Nanobody design against a DUF4912 domain-containing protein

A leucine on a strand, lying beside a helix and surrounded by tyrosines and basic residues, marks this site on a DUF4912 domain-containing protein from Bacillales. The binder was a nanobody, and both chains are numbered sequentially. Nothing was tested at the bench: all structures and effects on binding are a model's predictions.

Target sequence: MKAKPKRRTSKTDVEGPNIRVAWNDTQSLTASWEIDQRHKEAIEQRFAIPVSELPFVIRLYDVTDRMIKNDGLDTYVDFDINFQAANWLLYGIESTRRYCVELGVRMVDGRYYSLKRSDQILPFAG

Starting nanobody: QVQLQESGGGLVQAGGSLRLSCAASGNTYSISFFGWYRQAPGKEREFVAAIESGGNTDYADSVKGRFTISRDNAKNTVYLQMNSLKPEDTAVYYCASGLFDYWGQGTQVTVSS

Predicted starting complex, target first:
């Protein structure tokens, strides 16, 4: 039974899931994502592990000073998430800061692999 | 918008070395993670190496000990030093900021026996 997909040559075949972040109020954000079958297959191919067994996280970055300090050291917090959830509520944030979120896989030994980062969200404007 | 541009590919004899570069431009605040991938003709794209914002690195087993990933944050550039090259390393090498994020156009590496 043939199950091997044909070889692709296009560089654009890596379009990612929709990852967004939005303010709920001055103290919380919602991260939202959509993962379809195409994304699941690519992730499973990359890690050789079913998506149901991968330790997905939402990585919350504070990017407020990133343009001033270009040192590659990001301040972040990881939230362990349920892969099947469509969104995740993030607490412990400040309304005057700029943030973005990233869907990633953080293995038990601490190795981290980025899948997709959102656009940044500007400080809460009221 | 982020653009990634690979360079440093070429033709090299087996046992030789090459250094690939990946320069990032645009909204570089979105570049905390770099991965190198490669794709040989008729094969699936495969992971090669990664470096995250904290400097932690990871490598595919097939390149461990031969390839070294590094970054120069002041230049928003990531490097892949490839030593002891084998014909099996022949591929187009891609730099990416995440599996589904920004990808470069690729640079050809050809290792002749």
């Amino acid at each position: 039974m043939k199950a091997k997909p044909k070889r692709r040559t296009s560089k654009t075949d890596v379009e990612g899931p929709n990852i967004r972040v939005a303010w709920n109020d001055t103290q919380s954000l919602t991260a939202s994502w959509e993962i379809d079958q195409r994304h699941k297959e690519a992730i499973e191919q990359r890690f050789a592990i079913p998506v149901s067994e991968l330790p997905f996280v939402i990585r919350l970055y504070d990017v407020t000073d990133r343009m001033i300090k270009n040192d590659g050291l990001d301040t972040y917090v990881d939230f362990d998430i349920n892969f099947q959830a469509a969104n995740w509520l993030l607490y412990g944030i400040e309304s005057t800061r700029r943030y973005c979120v990233e869907l990633g896989v953080r293995m038990v030994d601490g190795r981290y692999y980025s899948l997709k980062r959102s656009d940044q969200i500007l400080p809460f404007a009221g | 918008q982020v653009q990634l541009q690979e360079s440093g590919g070429g033709l090299v004899q087996a046992g030789g070395s090459l250094r690939l570069s990946c320069a990032a431009s645009g909204n570089t605040y979105s570049i905390s993670f770099f991965g190198w991938y490669r794709q040989a003709p008729g094969k699936e794209r495969e992971f090669v190496a990664a470096i995250e914002s904290g400097g932690n690195t990871d490598y595919a087993d097939s390149v461990k000990g031969r390839f070294t990933i590094s970054r120069d944050n002041a230049k928003n550039t990531v490097y892949l030093q490839m030593n002891s090259l084998k014909p099996e390393d022949t591929a187009v090498y891609y730099c990416a900021s995440g599996l589904f994020d920004y990808w470069g156009q690729g640079t050809q590496v050809t290792v002749s026996s």

At the outset, the nanobody's CDR3 lay between the target's Leu115 and the helix bearing Ile43. CDR1 reached the target's Arg66 and Tyr112 to Ser114, while CDR2 faced its Arg59 and Arg111.

1. E52M, in CDR2, left predicted binding about the same. The binder's Glu52 had formed a salt bridge with the target's Arg59, whereas methionine packed against target residues Arg111, Tyr112 and Tyr113 in a shifted pose. The new packing may have offset the lost charge pair, and the starting design was kept.

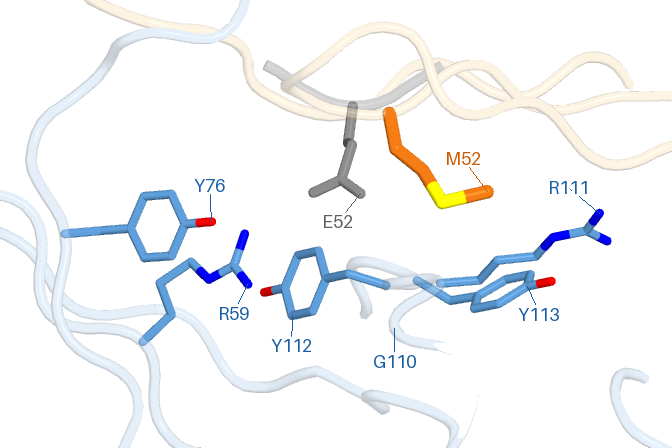
E52M near the target's Arg59, Arg111, Tyr112 and Tyr113, with the old side chain gray, the new one orange and target residues blue. The close-ups each come from a single predicted structure, whose polar contacts are dashed; the text counts only contacts that most of the models share.

2. D101G, in CDR3, was disfavored by the calculation. Aspartate had rested on the target's Lys116 and hydrogen-bonded to the backbone of its Arg117; glycine only grazed its Leu115. The nanobody shifted and lost other hydrogen bonds, including the backbone link from its Leu99 to Leu115, suggesting that the aspartate helped position the loop.

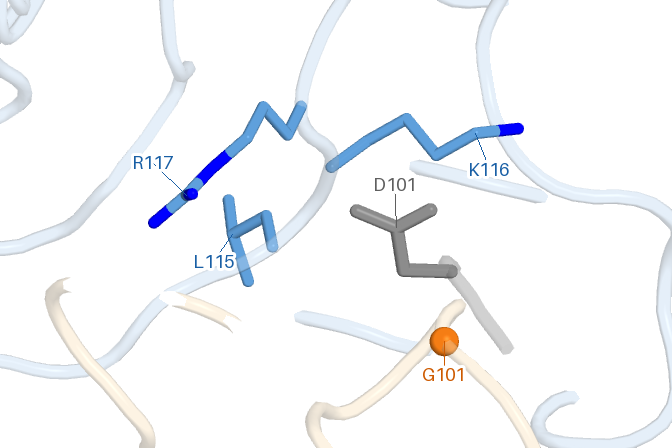
D101G beside the target's Leu115, Lys116 and Arg117.

3. With F33L, in CDR1, the nanobody was predicted to bind far more weakly. Phenylalanine had lain across the target's Tyr112, Tyr113 and Ser114, and the leucine variant could not be placed reliably. A broad, flat ring probably covers this stretch better than a branched side chain.

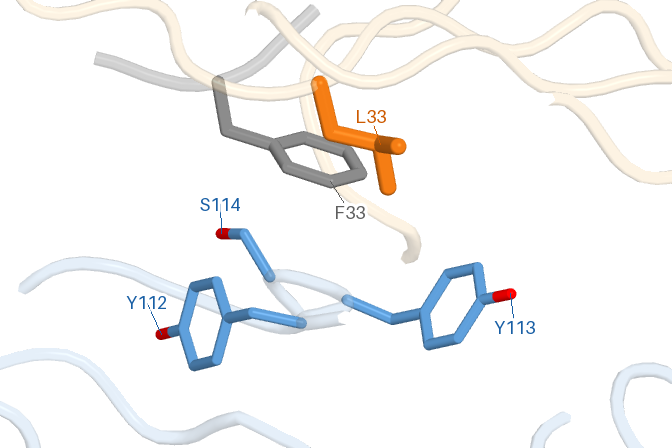
F33L with the target's Tyr112, Tyr113 and Ser114.

4. The calculation disfavored D101M. Methionine packed along the target's Leu115, Lys116 and Arg117 but lacked the aspartate's hydrogen bond to the Arg117 backbone. As with glycine, the pose moved and the binder's Leu99 lost its backbone bond to Leu115. Extra packing apparently could not replace the polar anchor.

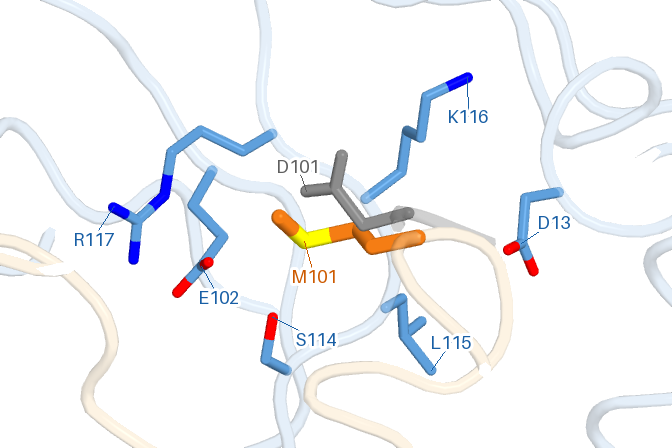
D101M alongside the target's Leu115, Lys116 and Arg117.

5. L99I, in CDR3, was strongly disfavored. Leucine had packed against the target's Ile43, Arg46 and Leu115 while its backbone hydrogen-bonded to the target's Ser114 and Leu115. Isoleucine gave no trustworthy complex. It is the same size but branches nearer the main chain, which may crowd that backbone pairing.

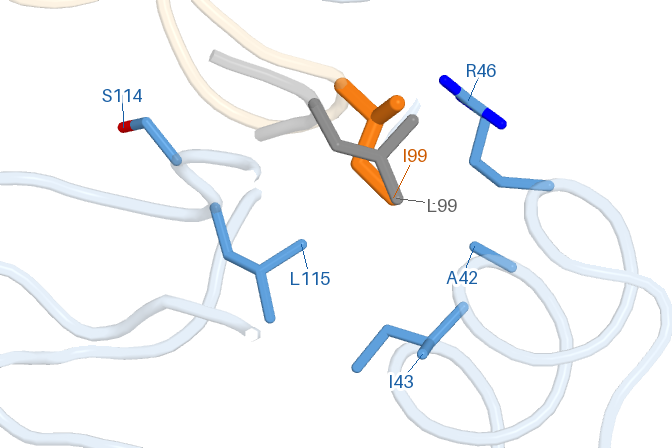
L99I among the target's Ile43, Arg46, Ser114 and Leu115.

6. F100I, next along the loop, was predicted to bind far more weakly. Phenylalanine had filled a pocket lined by target residues Gly16, Pro17, His39, Ala42, Ile43, Leu115 and Lys116, with its backbone bonded to Leu115. The variant's position was uncertain, perhaps because the shorter, branched isoleucine could not fill that space.

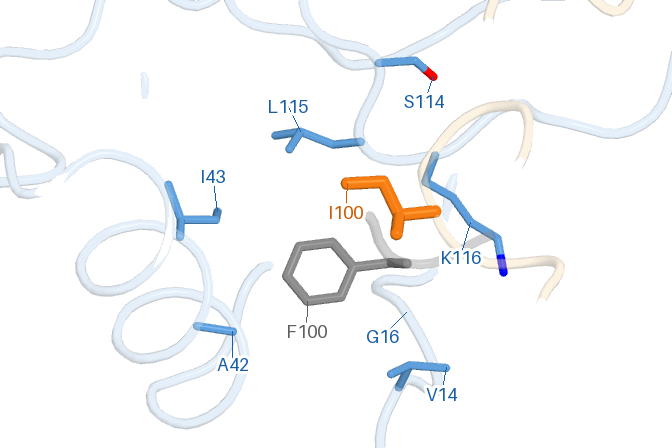
F100I laid onto the earlier design's pose, near the target's Gly16, Ala42, Ile43 and Leu115.

7. F100W was disfavored, though less severely than isoleucine. Tryptophan kept the phenylalanine's pocket contacts and added a hydrogen bond to the backbone of the target's Val14, but the binder's Leu99 came away from the target's Ile43. The pocket seemed to accept a larger ring only at its neighbor's expense.

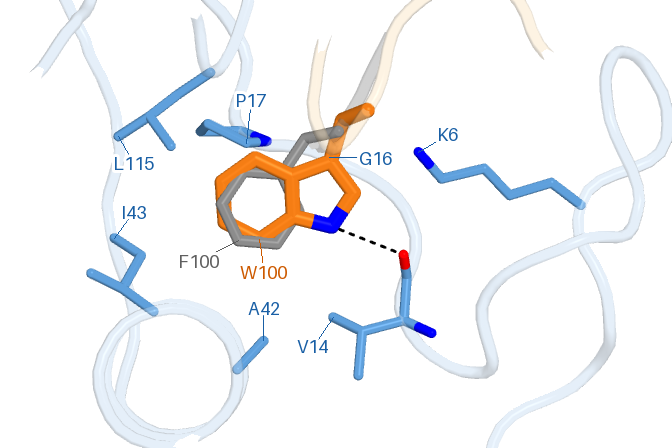
F100W with the target's Val14, Gly16, Pro17, Ile43 and Leu115.

8. Weaker binding was predicted for S97N, in CDR3. Serine had only brushed the target's Ser114, and the asparagine residue hydrogen-bonded to it through its own backbone. The pose shifted, however, and the binder's Tyr29 lost its packing on the target's Arg66, which may have outweighed the new bond.

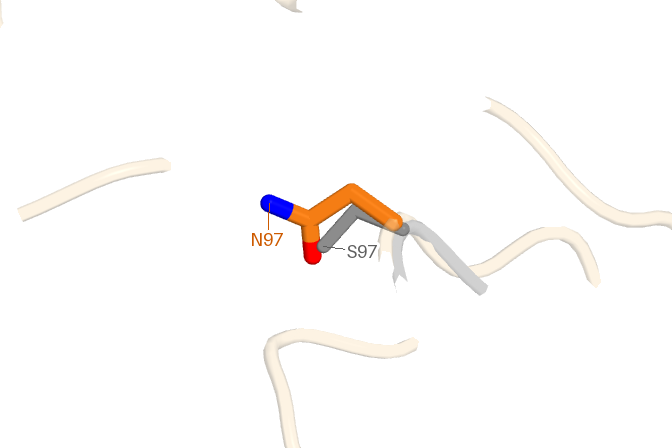
S97N, with no target residue close enough to be drawn.

9. The calculation strongly disfavored F100K. With lysine replacing the ring that had sat against the target's Pro17, Ala42, Ile43 and Leu115, no convincing binding mode emerged. A flexible, positive side chain is probably ill suited to a largely nonpolar pocket bordered by the target's Lys116.

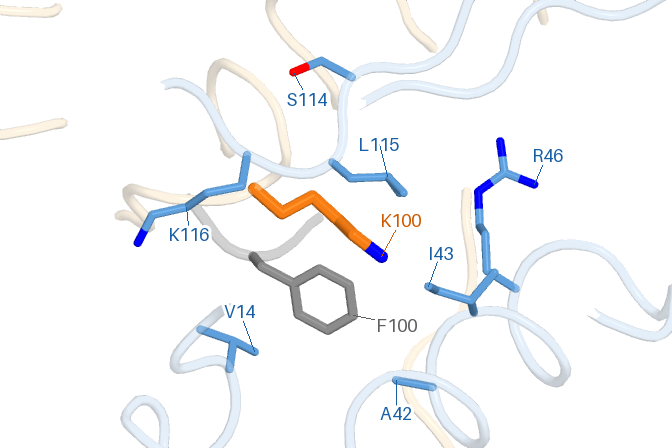
F100K laid onto the earlier design's pose, near the target's Ala42, Ile43, Leu115 and Lys116.

10. S53A, in CDR2, was predicted to bind more tightly. Serine had made only glancing contact with the target's Gly72, Leu73, Asp74 and Tyr76, whereas alanine packed on Tyr76. As the pose adjusted, the binder's Glu52 settled against the target's Tyr112, although its Phe100 lost contact with the target's Lys116. A methyl group plausibly suited the tyrosine ring better than a hydroxyl with no partner. This became the best design so far.

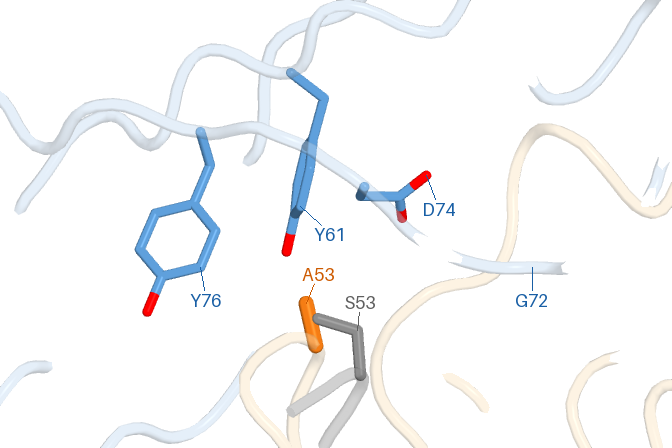
S53A beside the target's Gly72, Asp74 and Tyr76.

11. D101E, added to the S53A design, was strongly disfavored. Glutamate kept the aspartate's charge, its contact with the target's Lys116 and its hydrogen bond to the target's Arg117 backbone, and it also packed on Arg117. Elsewhere, the binder's Phe100 regained Lys116 while its Glu52 left the target's Tyr112. These modest differences do not explain so large a penalty.

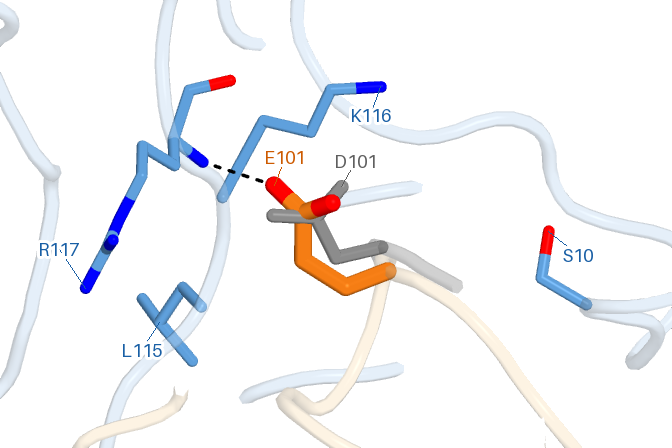
D101E next to the target's Leu115, Lys116 and Arg117.

12. Y29F, in CDR1 of the S53A design, was predicted to bind more weakly. Tyrosine had both packed on and hydrogen-bonded to the target's Gln120. Phenylalanine lay against the target's Val63 and Arg66 instead, so the hydroxyl had probably helped hold the ring by Gln120.

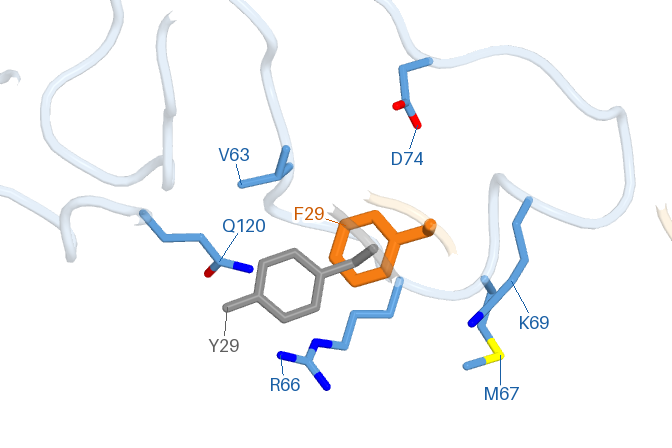
Y29F among the target's Val63, Arg66 and Gln120.

13. The calculation favored D58M, in CDR2. Aspartate had made a salt bridge with the target's Arg111 and a hydrogen bond to its Tyr113. Methionine gave up both and packed against the two side chains, while the binder's Phe100 recovered its contact with the target's Lys116. Covering the arginine's aliphatic stem and the tyrosine ring may have been worth more than polar bonds competing with water. The best design so far now carried S53A and D58M.

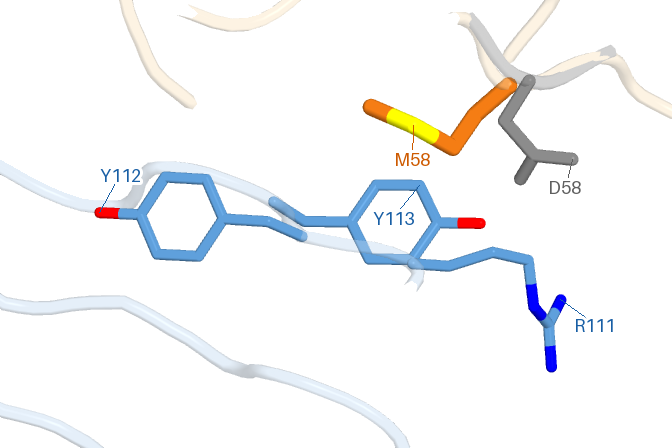
D58M with the target's Arg111, Tyr112 and Tyr113.

14. Far weaker binding was predicted when E52L was added to that pair of changes. Glutamate had paired with the target's Arg59 and packed on its Tyr112; the leucine variant had no dependable pose. Since methionine had been tolerated in the starting design, lost charge may not be the whole explanation. Leucine's shorter, branched shape or the altered CDR2 around it could also have mattered.

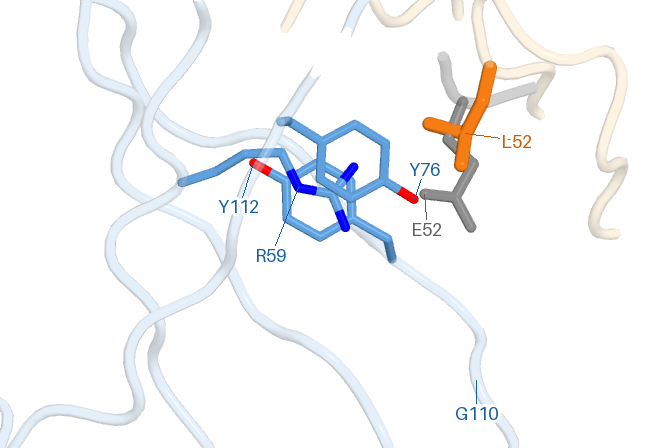
E52L near the target's Arg59, Tyr76 and Tyr112.

15. F33N was strongly disfavored against the best design so far. Asparagine still touched the target's Tyr112 and Ser114 but lost the ring's contact with its Tyr113. The binder's Ile31 and Ser32 also lost hydrogen bonds to the target's Arg66 and Asp74, respectively, and its Phe47 left Tyr113. Together with the leucine result, this suggested that the ring braced the surrounding interface.

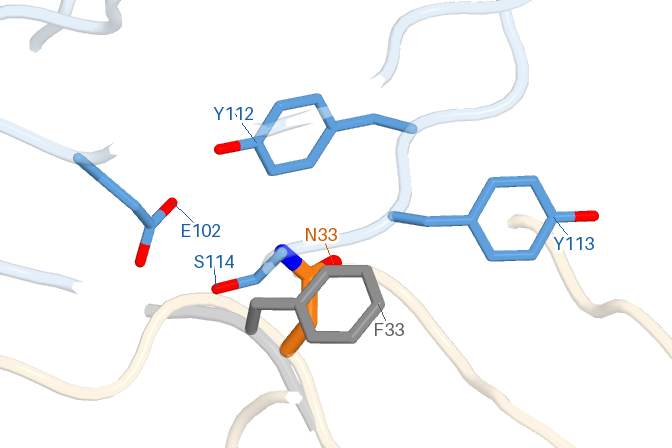
F33N beside the target's Tyr112, Tyr113 and Ser114.

16. D101E, this time with both S53A and D58M present, was again predicted to bind far more weakly. Aspartate had held the target's Lys116 and Arg117 backbone, whereas the glutamate variant could not be positioned with any certainty. With glycine and methionine also disfavored, the position seemed to need aspartate's short reach as well as its polar tip.

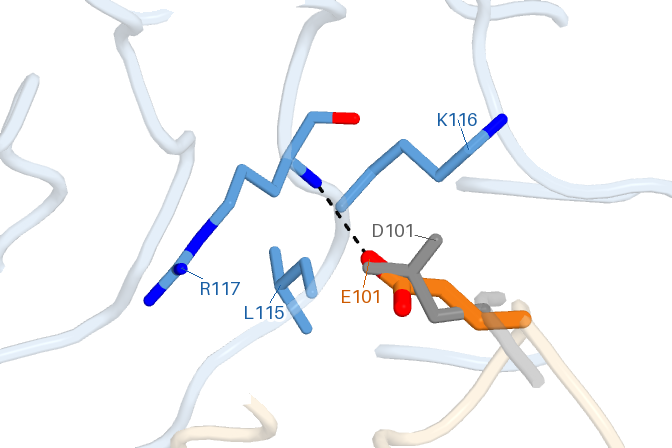
D101E with the target's Leu115, Lys116 and Arg117.

The best design overall carried S53A and D58M. It was predicted to bind far more tightly than the starting nanobody, and its interface was modelled with confidence.

Final nanobody: QVQLQESGGGLVQAGGSLRLSCAASGNTYSISFFGWYRQAPGKEREFVAAIEAGGNTMYADSVKGRFTISRDNAKNTVYLQMNSLKPEDTAVYYCASGLFDYWGQGTQVTVSS

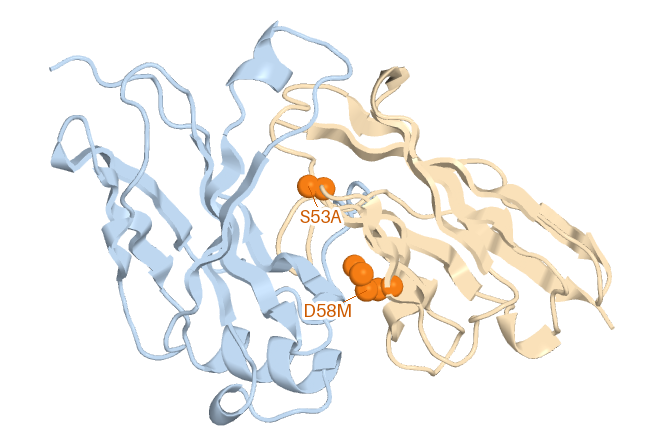
The whole final complex, with the target pale blue, the binder pale orange and the side chains changed by S53A and D58M as orange spheres.

For this target, the predictions favor a CDR3 that pairs its backbone with the target's Ser114 and Leu115. It should offer Leu99 to the target's Ile43 and Arg46, Phe100 to the adjoining pocket, and Asp101 to the target's Lys116 and Arg117 backbone. In CDR1, they favor the ring of Phe33 across the target's Tyr112 to Ser114, and Tyr29, with its hydroxyl, near the target's Gln120. In CDR2, they favor nonpolar packing, with Ala53 on the target's Tyr76 and Met58 on its Arg111 and Tyr113, alongside a long, unbranched side chain such as Glu52 near the target's Arg59.

The calculations argue against isoleucine at binder position 99, leucine at 52, asparagine at 97, nonaromatic replacements at 33 or 100, an oversized ring at 100, and lengthening or removing the aspartate at 101. On this basic surface, fit appeared to count for more than simply adding hydrogen bonds or matching charges.